The residue to know at this site is a tryptophan on a helix of the target, a broad aromatic surface that a binder can both pack against and hydrogen-bond to. The target is a STAS domain-containing protein from Chromatiales, and the binder is a 73-residue minibinder that meets it with two helices. All the structures here, and every statement about binding, come from computation; nothing has been measured.

Target sequence: MPQIKPFLTIAQSSDALYVSFVGVHADELTARYAAELDFFCQQLAGKRWARIVDLRQWTVTAAPAQEQMVQLLKLDIARGLSLEYVLPPPEVIGNWQVAKTLAQLPAPEIFHRITDPKLALEGLAAAGFSTAFGAPRRFEINVLL

Starting binder sequence: SEKEKEKQKKLKLLEASAENYDELVKERKDELREKMKKDPGNPEPQKKLEKVERSAAAQREYFKEMKEYVRSQ

A model of the two together, with the target as the first chain:
Amino acid sequence: MPQIKPFLTIAQSSDALYVSFVGVHADELTARYAAELDFFCQQLAGKRWARIVDLRQWTVTAAPAQEQMVQLLKLDIARGLSLEYVLPPPEVIGNWQVAKTLAQLPAPEIFHRITDPKLALEGLAAAGFSTAFGAPRRFEINVLL
Amino acid sequence: SEKEKEKQKKLKLLEASAENYDELVKERKDELREKMKKDPGNPEPQKKLEKVERSAAAQREYFKEMKEYVRSQ
């Protein structure tokens, strides 16, 4: 519980994202993430892409924000997301919610829960996506949590 | 003030997150209890239920501590 300030980091390669969510996220963080995804997808011009999502320090948040993330995931699939590894939170309910959310998506087979980030990177590379991620960019909300 | 507005926003987020967490706990417990009824000889759903209860107690304490911290700012 020492980190109480929520933030998001995004690192990108030519055709993949490595994203970390930390803490209890607010609507503003979700909106910023959606804007960054729009920009990334525009740069791809319809090409397939992949993602690693690190939720190991993420905490279950408000239900409306959860629903917004579900809709964003559906949009990502429509915009060429073809493979995703999720590093789930260790907290039991958060872990279960992640599994439940992924199972209800239109293409659940492209999502894989995995605990070891090295294996997620290897999976991306084996599928033909670049793992040459640049420096992570950090996005914070000024509201302390 | 702006500081007070941000404080109330943080408290509302924590309260809403705790409410959602409690609803998820209830949903998961109901699911596990149904599995116990369908397969009474299987010990795994009961073990998971006990783990859910321990995790939920710790997580509720986390939300309580976070709200107290925000209130003290």

That tryptophan is the target's W96. In the starting design, binder residues L24, E27 and R28 on helix 1 pack on it, and E31 hydrogen-bonds to it. Nearby, the target's I93 adds a greasy patch and K100 a positive charge. Further along helix 1, the binder's N20 and S17 reach the target's polar loop at T61 and A62, and L13, K10 and K9 reach two more loops, around V24 to E28 and V143 to L145. Helix 2 lies alongside, with lighter contacts. Each mutant below is compared with the running best, which at first is this starting design.

## Mutant 1: L13D

It seems that L13D, when placed in the running best, is inconsequential for binding, as far as the model can tell. L13 sits on helix 1 and packs on the target's V24, H25, A26 and L145. D13 gives up that greasy contact and lands near the target's E28, which carries the same negative charge. That ought to hurt, and the contacts don't fully explain why it doesn't, though the binder's L14 and F63 pick up V24 and T59 as M66 lets go of L145. The starting design stays the running best.

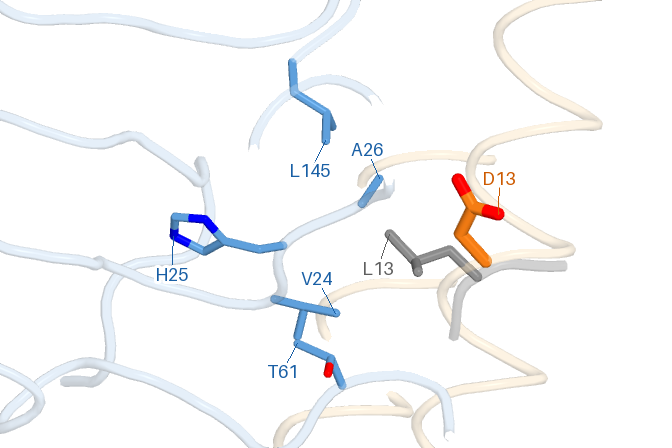
Close-up of L13D, with the old side chain in gray, the new one in orange and the target's V24, H25, A26, T61 and L145 in blue. In every panel, a dashed line is a polar contact in that particular model; the text goes by what most predictions agree on, which may be fewer bonds.

## Mutant 2: Y62N

Upon Y62N, the complex with the target is predicted to form as readily. Y62, on helix 2, only grazes the target's V24 and T59, and N62 has no lasting contact at all. The likely reason for the flat result is that there is little here to lose. Around it, the binder's F63 gains T59 and M66 loses I4. The mutation is not carried forward.

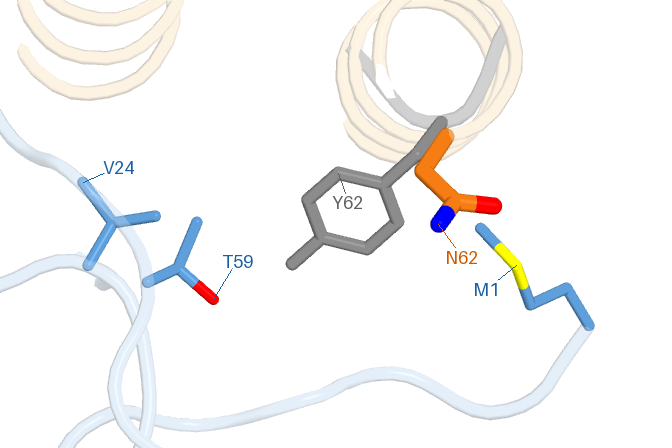
Close-up of Y62N with the target's M1, V24 and T59.

## Mutant 3: R28Q

Here is the call for R28Q: predicted binding is down, and by a lot. R28 lies on helix 1 across the target's I93 and W96. Q28 still packs on W96 but loses I93, and the neighboring E31 drops its hydrogen bond to W96. Glutamine is shorter and uncharged, so it probably covers this patch less well. The binder's Y69 picks up M1 while M66 loses L145, small changes beside those at W96. The starting design remains the running best.

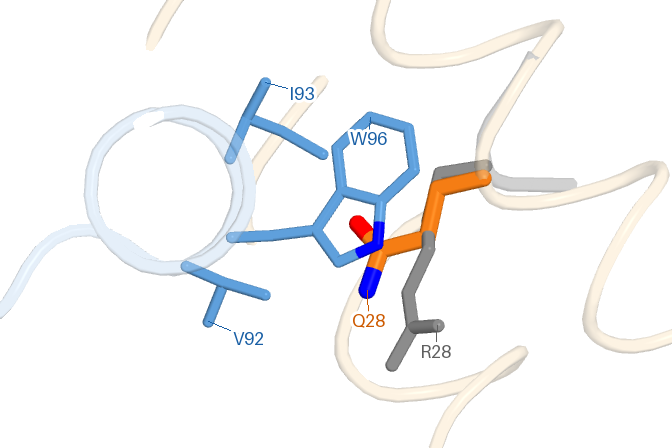
Close-up of R28Q with the target's V92, I93 and W96.

## Mutant 4: K9N + K10R + R28I + Y62L

If I had to sum up K9N + K10R + R28I + Y62L in a word, it'd be worse, and the predicted drop is large. On helix 1, N9 loses K9's salt bridge with the target's E28 and its packing on V143. R10 keeps the positive charge of K10 but none of its contacts with V143, L144 and L145. I28 holds W96 but not I93, and E31 again loses its bond to W96. On helix 2, L62 replaces a tyrosine that was hardly in contact. R28 is a reasonable suspect, given the previous mutant, but the four changes can't be separated. None is kept.

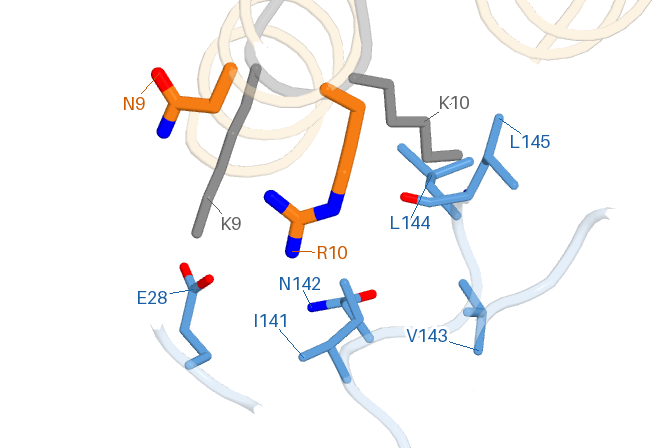
Close-up of K10R and K9N with the target's E28, I141, N142, V143, L144 and L145.

## Mutant 5: L14N + N20Q + F63V + E65L

It seems that L14N + N20Q + F63V + E65L, when placed in the running best, is strongly unfavorable to binding in the model. Before the change, L14 packs on the target's L145, and N20 hydrogen-bonds to Q66 and to the backbone of T61 while packing on A62 and A63. On helix 2, F63 makes faint contacts and E65 none. The model can't place this mutant reliably, so there are no new contacts to read. N20 has the most to lose, but that is a suspicion, not a finding. The starting design stays.

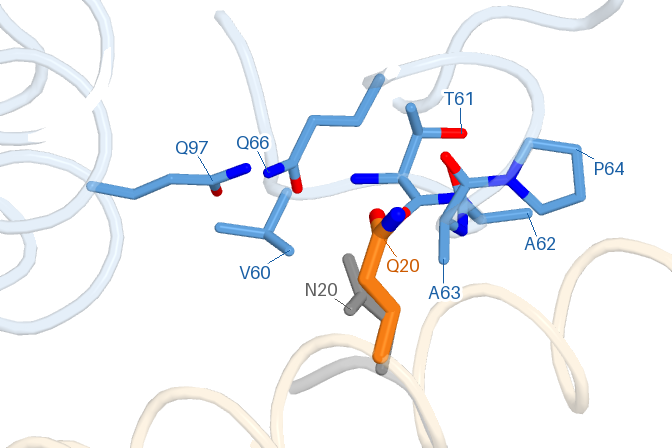
Close-up of N20Q, the variant laid onto the earlier design's pose, with the target's V60, T61, A62, A63, P64, Q66 and Q97.

## Mutant 6: K10Y

Upon K10Y, the complex with the target is predicted to form more readily. K10, on helix 1, packs on the target's V143, L144 and L145 and hydrogen-bonds to the backbone of L144. Y10 turns to other partners: it packs on A26 and I141 and hydrogen-bonds to the backbone of V24. An aromatic ring with a polar hydroxyl plausibly suits a spot that is greasy but lined with backbone. The binder's K7, L14 and F63 also gain V143, V24 and T59, while S55 loses V92 and M66 loses L145. K10Y is carried forward, and this mutant is the new running best.

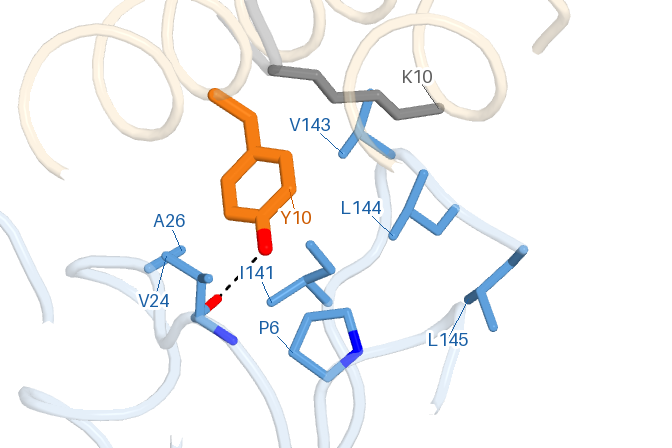
Close-up of K10Y with the target's P6, V24, A26, I141, V143, L144 and L145.

## Mutant 7: E27D

Here is the call for E27D: predicted binding is flat. E27, on helix 1, packs on the target's W96 and forms a salt bridge with K100. D27 has the same charge on a shorter side chain; it only brushes W96 and no longer pairs with K100. The model seems to put little weight on that salt bridge. The K10Y design remains the running best.

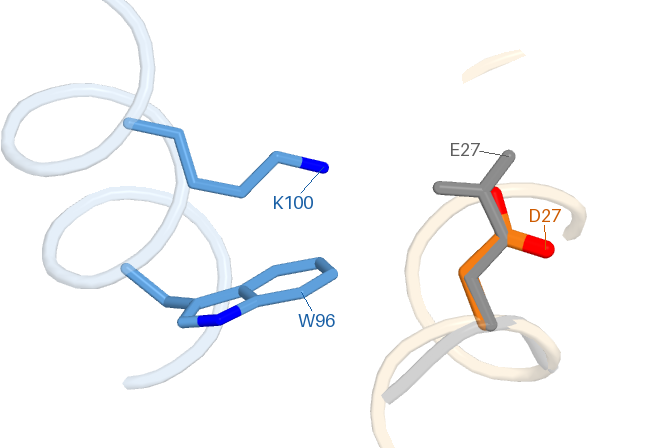
Close-up of E27D with the target's W96 and K100.

## Mutant 8: L14V + R28I + S55H + Y69D

If I had to sum up L14V + R28I + S55H + Y69D in a word, it'd be worse, again with a large predicted drop. V14 is smaller than L14 and barely reaches the target's V24. I28 still packs on both I93 and W96, yet E31 loses its hydrogen bond to W96. On helix 2, H55 trades S55's bond to E91 for one to the backbone of V92, and packs on both residues. D69 swaps K5 and L144 for I4, and F63 gains V24. The losses may come from losing R28's charge, but the mixture hides which change matters. None is kept.

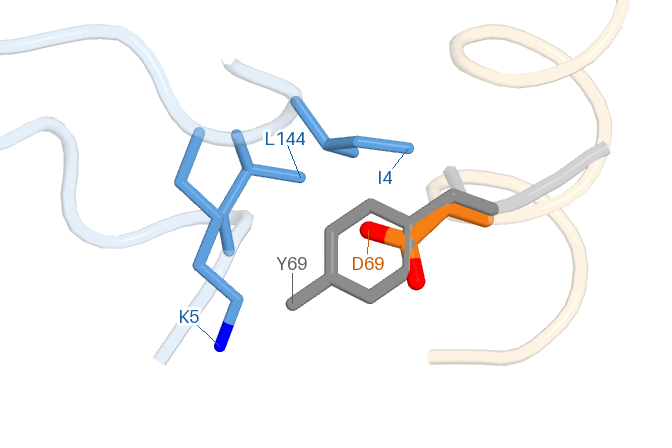
Close-up of Y69D with the target's I4, K5 and L144.

## Mutant 9: Y10M + S17L + K51I + Y62T

It seems that Y10M + S17L + K51I + Y62T, when placed in the running best, is predicted to be strongly unfavorable to binding. M10 packs on the target's I4, P6 and V24 but can't replace the hydroxyl's bond to the V24 backbone. L17 packs more widely, on V24, T59, V60 and T61, but gives up S17's bond to the backbone of A62. I51 barely meets V92, and T62 loses T59. The binder's K7, L14 and Y69 lose contacts too, while S55 gains V92. Lost polar contacts may explain part of this, though no single mutation can be blamed. The K10Y design stays.

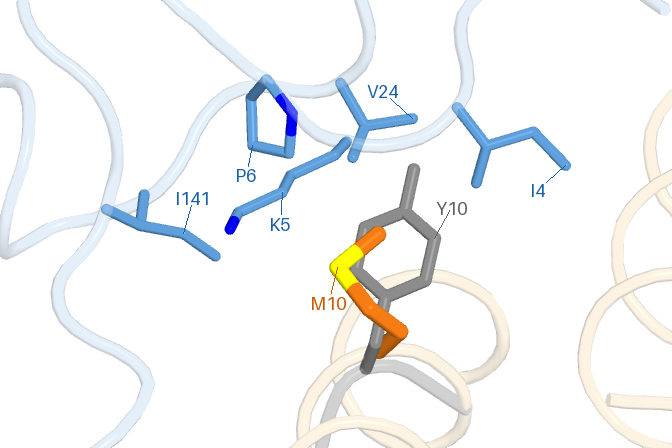
Close-up of Y10M, the old binder laid onto the new pose, with the target's I4, K5, P6, V24 and I141.

## Mutant 10: K9L

Upon K9L, the complex with the target is predicted to form as readily. In the running best, K9 on helix 1 no longer pairs with the target's E28 and only grazes D27. L9 touches nothing steadily. With so weak a contact at stake, a flat result is unsurprising. The mutation is left behind.

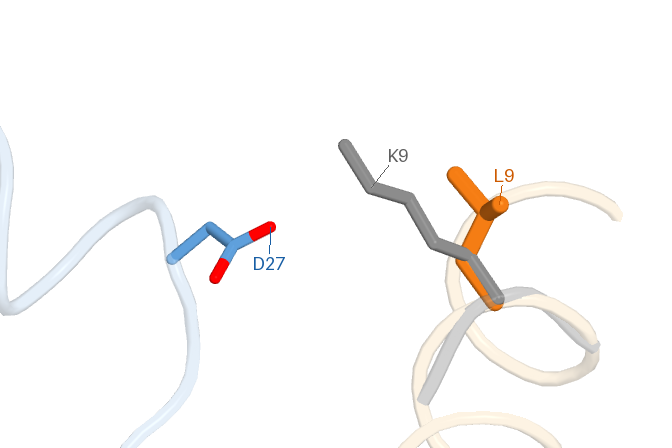
Close-up of K9L with the target's D27.

## Mutant 11: Y62Q + F63H + E65Q + Y69W

Here is the call for Y62Q + F63H + E65Q + Y69W: predicted binding is flat. All four lie on helix 2. Q62 leaves the target's T59 for P2, H63 loses T59, and Q65 loses a faint touch on P2. W69 keeps Y69's packing on K5 and L144, as one aromatic may well do for another. On helix 1, S17 moves its hydrogen bond from the backbone of A62 to that of V60 and gains V24, and S55 gains V92. Any effects could be canceling out. The K10Y design remains the running best.

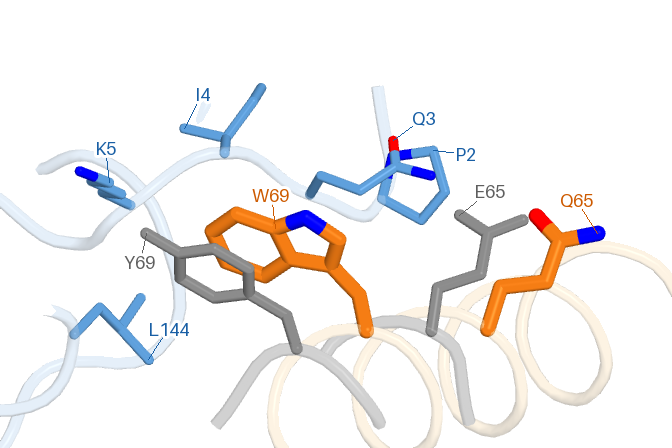
Close-up of Y69W and E65Q with the target's P2, Q3, I4, K5 and L144.

## Mutant 12: L13V + A57P + F63Y + Y69M

If I had to sum up L13V + A57P + F63Y + Y69M in a word, it'd be better, by the model's reckoning. On helix 1, V13 touches the target's V24, H25, A26, T61 and A62 only lightly. On helix 2, Y63 packs on V24 and hydrogen-bonds to the backbone of V60, which phenylalanine's side chain can't do. M69 loses K5 and L144, and P57, like A57, touches nothing. Elsewhere the binder's K9 pairs with E28, N20 bonds to Q66 and Q59 to T59, while S55 loses its bond to E91 and Y62 loses T59. Y63 offers the clearest gain, but the credit can't be divided. All four mutations join K10Y in the new running best.

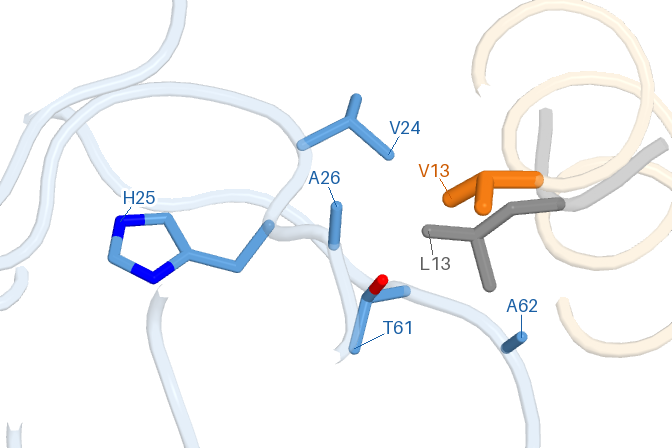
Close-up of L13V with the target's V24, H25, A26, T61 and A62.

## Mutant 13: L24Y + E31H + Y62R + Y63F

It seems that L24Y + E31H + Y62R + Y63F, when placed in the running best, is strongly unfavorable to binding, at least as computed. L24 packs on the target's V60, I93, W96 and Q97; Y24 barely grazes W96. H31 loses E31's bond to W96, R62 loses M1, and F63 loses both V24 and the bond to the V60 backbone. The whole pose shifts, and S17 and N20 lose polar contacts with T61 and Q66. A bulkier, more polar residue at 24 may fit poorly, but four changes are in play. The running best is unchanged.

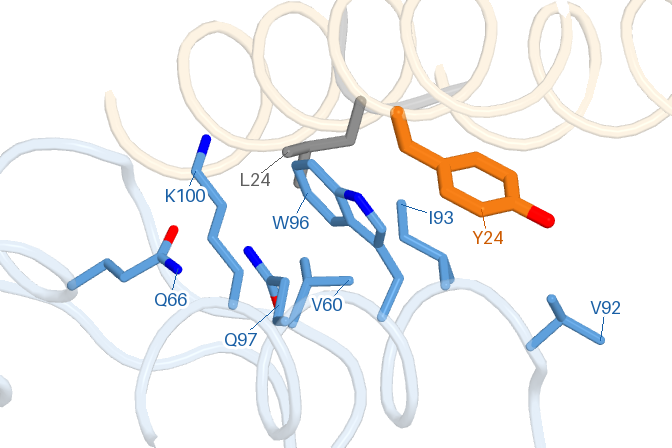
Close-up of L24Y with the target's V60, Q66, V92, I93, W96, Q97 and K100.

## Mutant 14: E27Q

Upon E27Q, the complex with the target is predicted to form as readily. E27 still packs on the target's W96 and pairs with K100. Q27 is about as long but has no charge, so the salt bridge goes and only light touches on both residues remain. The binder's Y62 gains Q3. As with E27D, the pairing with K100 looks dispensable to the model. The mutation is not kept.

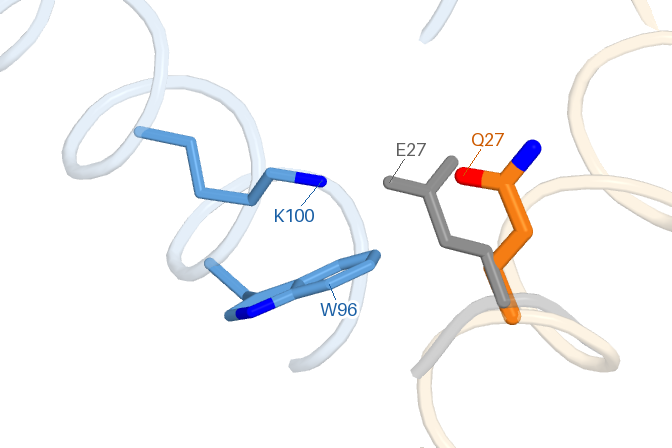
Close-up of E27Q with the target's W96 and K100.

## Mutant 15: K3N + N20I + R28G + E31Q

Here is the call for K3N + N20I + R28G + E31Q: predicted binding is far down. N3 adds only a faint touch on the target's V143. I20 can't make N20's hydrogen bonds to Q66 and the T61 backbone, and only brushes V60 and A62. G28 has no side chain to lay over I93 and W96. Q31 packs on W96 but loses the hydrogen bond. The binder's K9, S17 and Q59 also lose contacts with E28, T61 and E91. Several useful contacts vanish at once, so the blame stays shared. The running best stands.

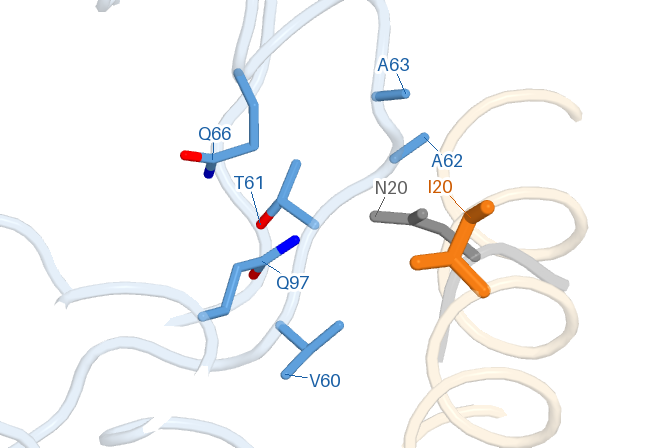
Close-up of N20I with the target's V60, T61, A62, A63, Q66 and Q97.

## Mutant 16: V70F

If I had to sum up V70F in a word, it'd be neutral, on the model's evidence. V70, near the end of helix 2, barely meets the target's V143 and L144. F70 is larger and packs on V143 and L145, and the binder's M69 gains L145 as well. Y10, however, loses V143, which may offset the gain. The mutation is not carried forward.

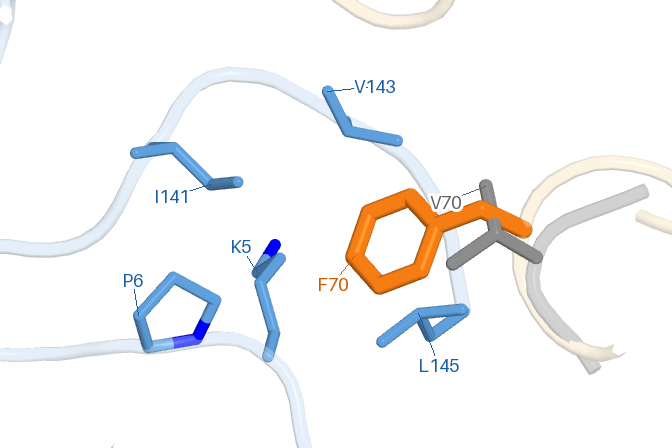
Close-up of V70F with the target's K5, P6, I141, V143 and L145.

## Mutant 17: L24Y

It seems that L24Y, when placed in the running best, is strongly unfavorable to binding, according to the prediction. This is the helix 1 change from mutant 13, now alone. L24 packs on the target's V60, I93, W96 and Q97; with Y24, the model finds no pose it can trust, so there are no new contacts to compare. Tyrosine's extra size and hydroxyl probably don't suit a spot that holds a compact, greasy leucine. The running best keeps L24.

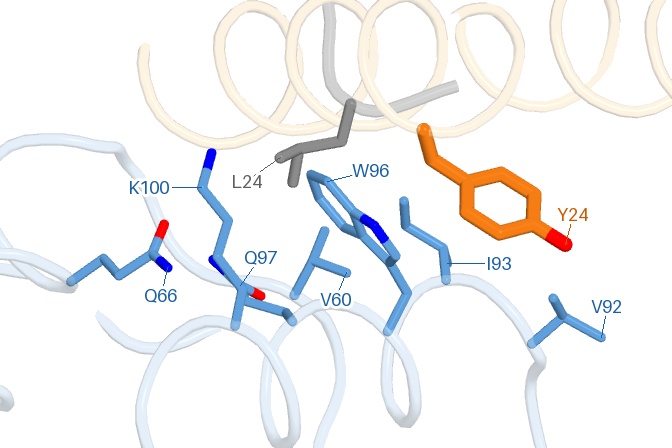
Close-up of L24Y with the target's V60, Q66, V92, I93, W96, Q97 and K100.

## Mutant 18: E65Q

Upon E65Q, the complex with the target is predicted to form as readily. E65, on helix 2, barely touches the target's M1. Q65 packs on Q3, and its own backbone hydrogen-bonds to Q3. Those gains don't register in the prediction, perhaps because they sit at the edge of the interface. The mutation is not kept.

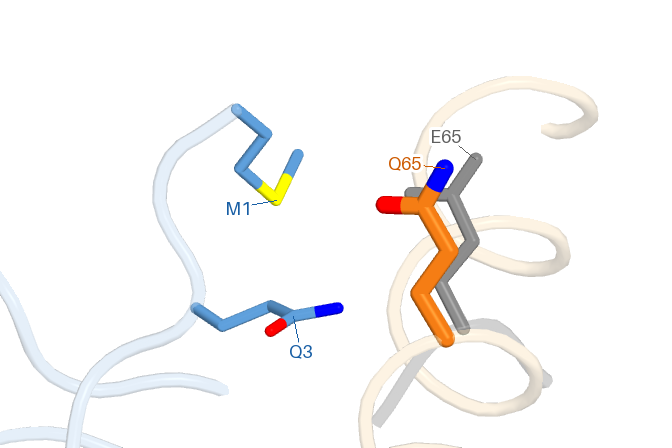
Close-up of E65Q with the target's M1 and Q3.

## The design that stands

The overall best is mutant 12, which carries K10Y, L13V, A57P, F63Y and Y69M. It is predicted to bind far better than the starting design.

Final binder sequence: SEKEKEKQKYLKVLEASAENYDELVKERKDELREKMKKDPGNPEPQKKLEKVERSAPAQREYYKEMKEMVRSQ

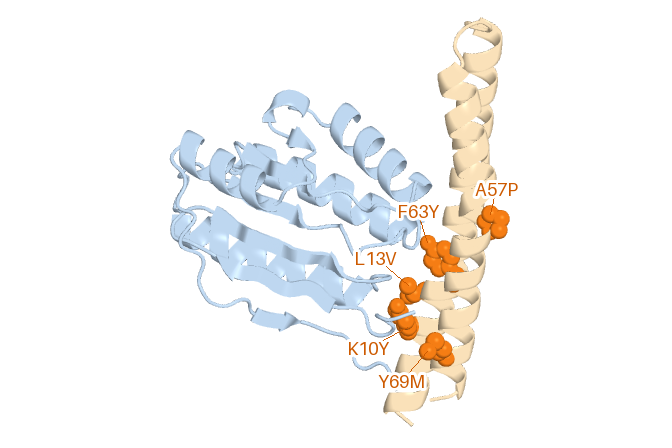
The whole final complex, target in pale blue and binder in pale orange, with the side chains that differ from the start shown as orange spheres.

## What this target wants from a binder

The predictions favor a firm grip on the target's W96 and I93. At position 24 they favor leucine: tyrosine alone brings a large predicted loss. At 28 they favor arginine: glutamine alone is predicted to be far worse, and isoleucine and glycine appear only in mutants that fall just as far. E31's hydrogen bond to W96 is worth keeping, though changes at 31 are never tested alone.

Where the target's V24 loop nears I141, the predictions favor tyrosine at position 10, the one single mutation predicted to help. Tyrosine at 63 is promising for a similar reason, a ring plus a bond to backbone, but it arrives with three other changes. At 20 and 17, keeping small polar side chains for the T61 and A62 loop is the cautious choice; their replacements appear only in mixed mutants predicted to do much worse.

Other positions look forgiving. The charge at 27 can go, and 9, 13, 62, 65 and 70 each accept at least one single mutation without a predicted change. Effort is better spent elsewhere than on the salt bridge to K100 or on extra contacts at the far end of helix 2. Above all, the predictions advise against disturbing L24 or R28 while changing anything else.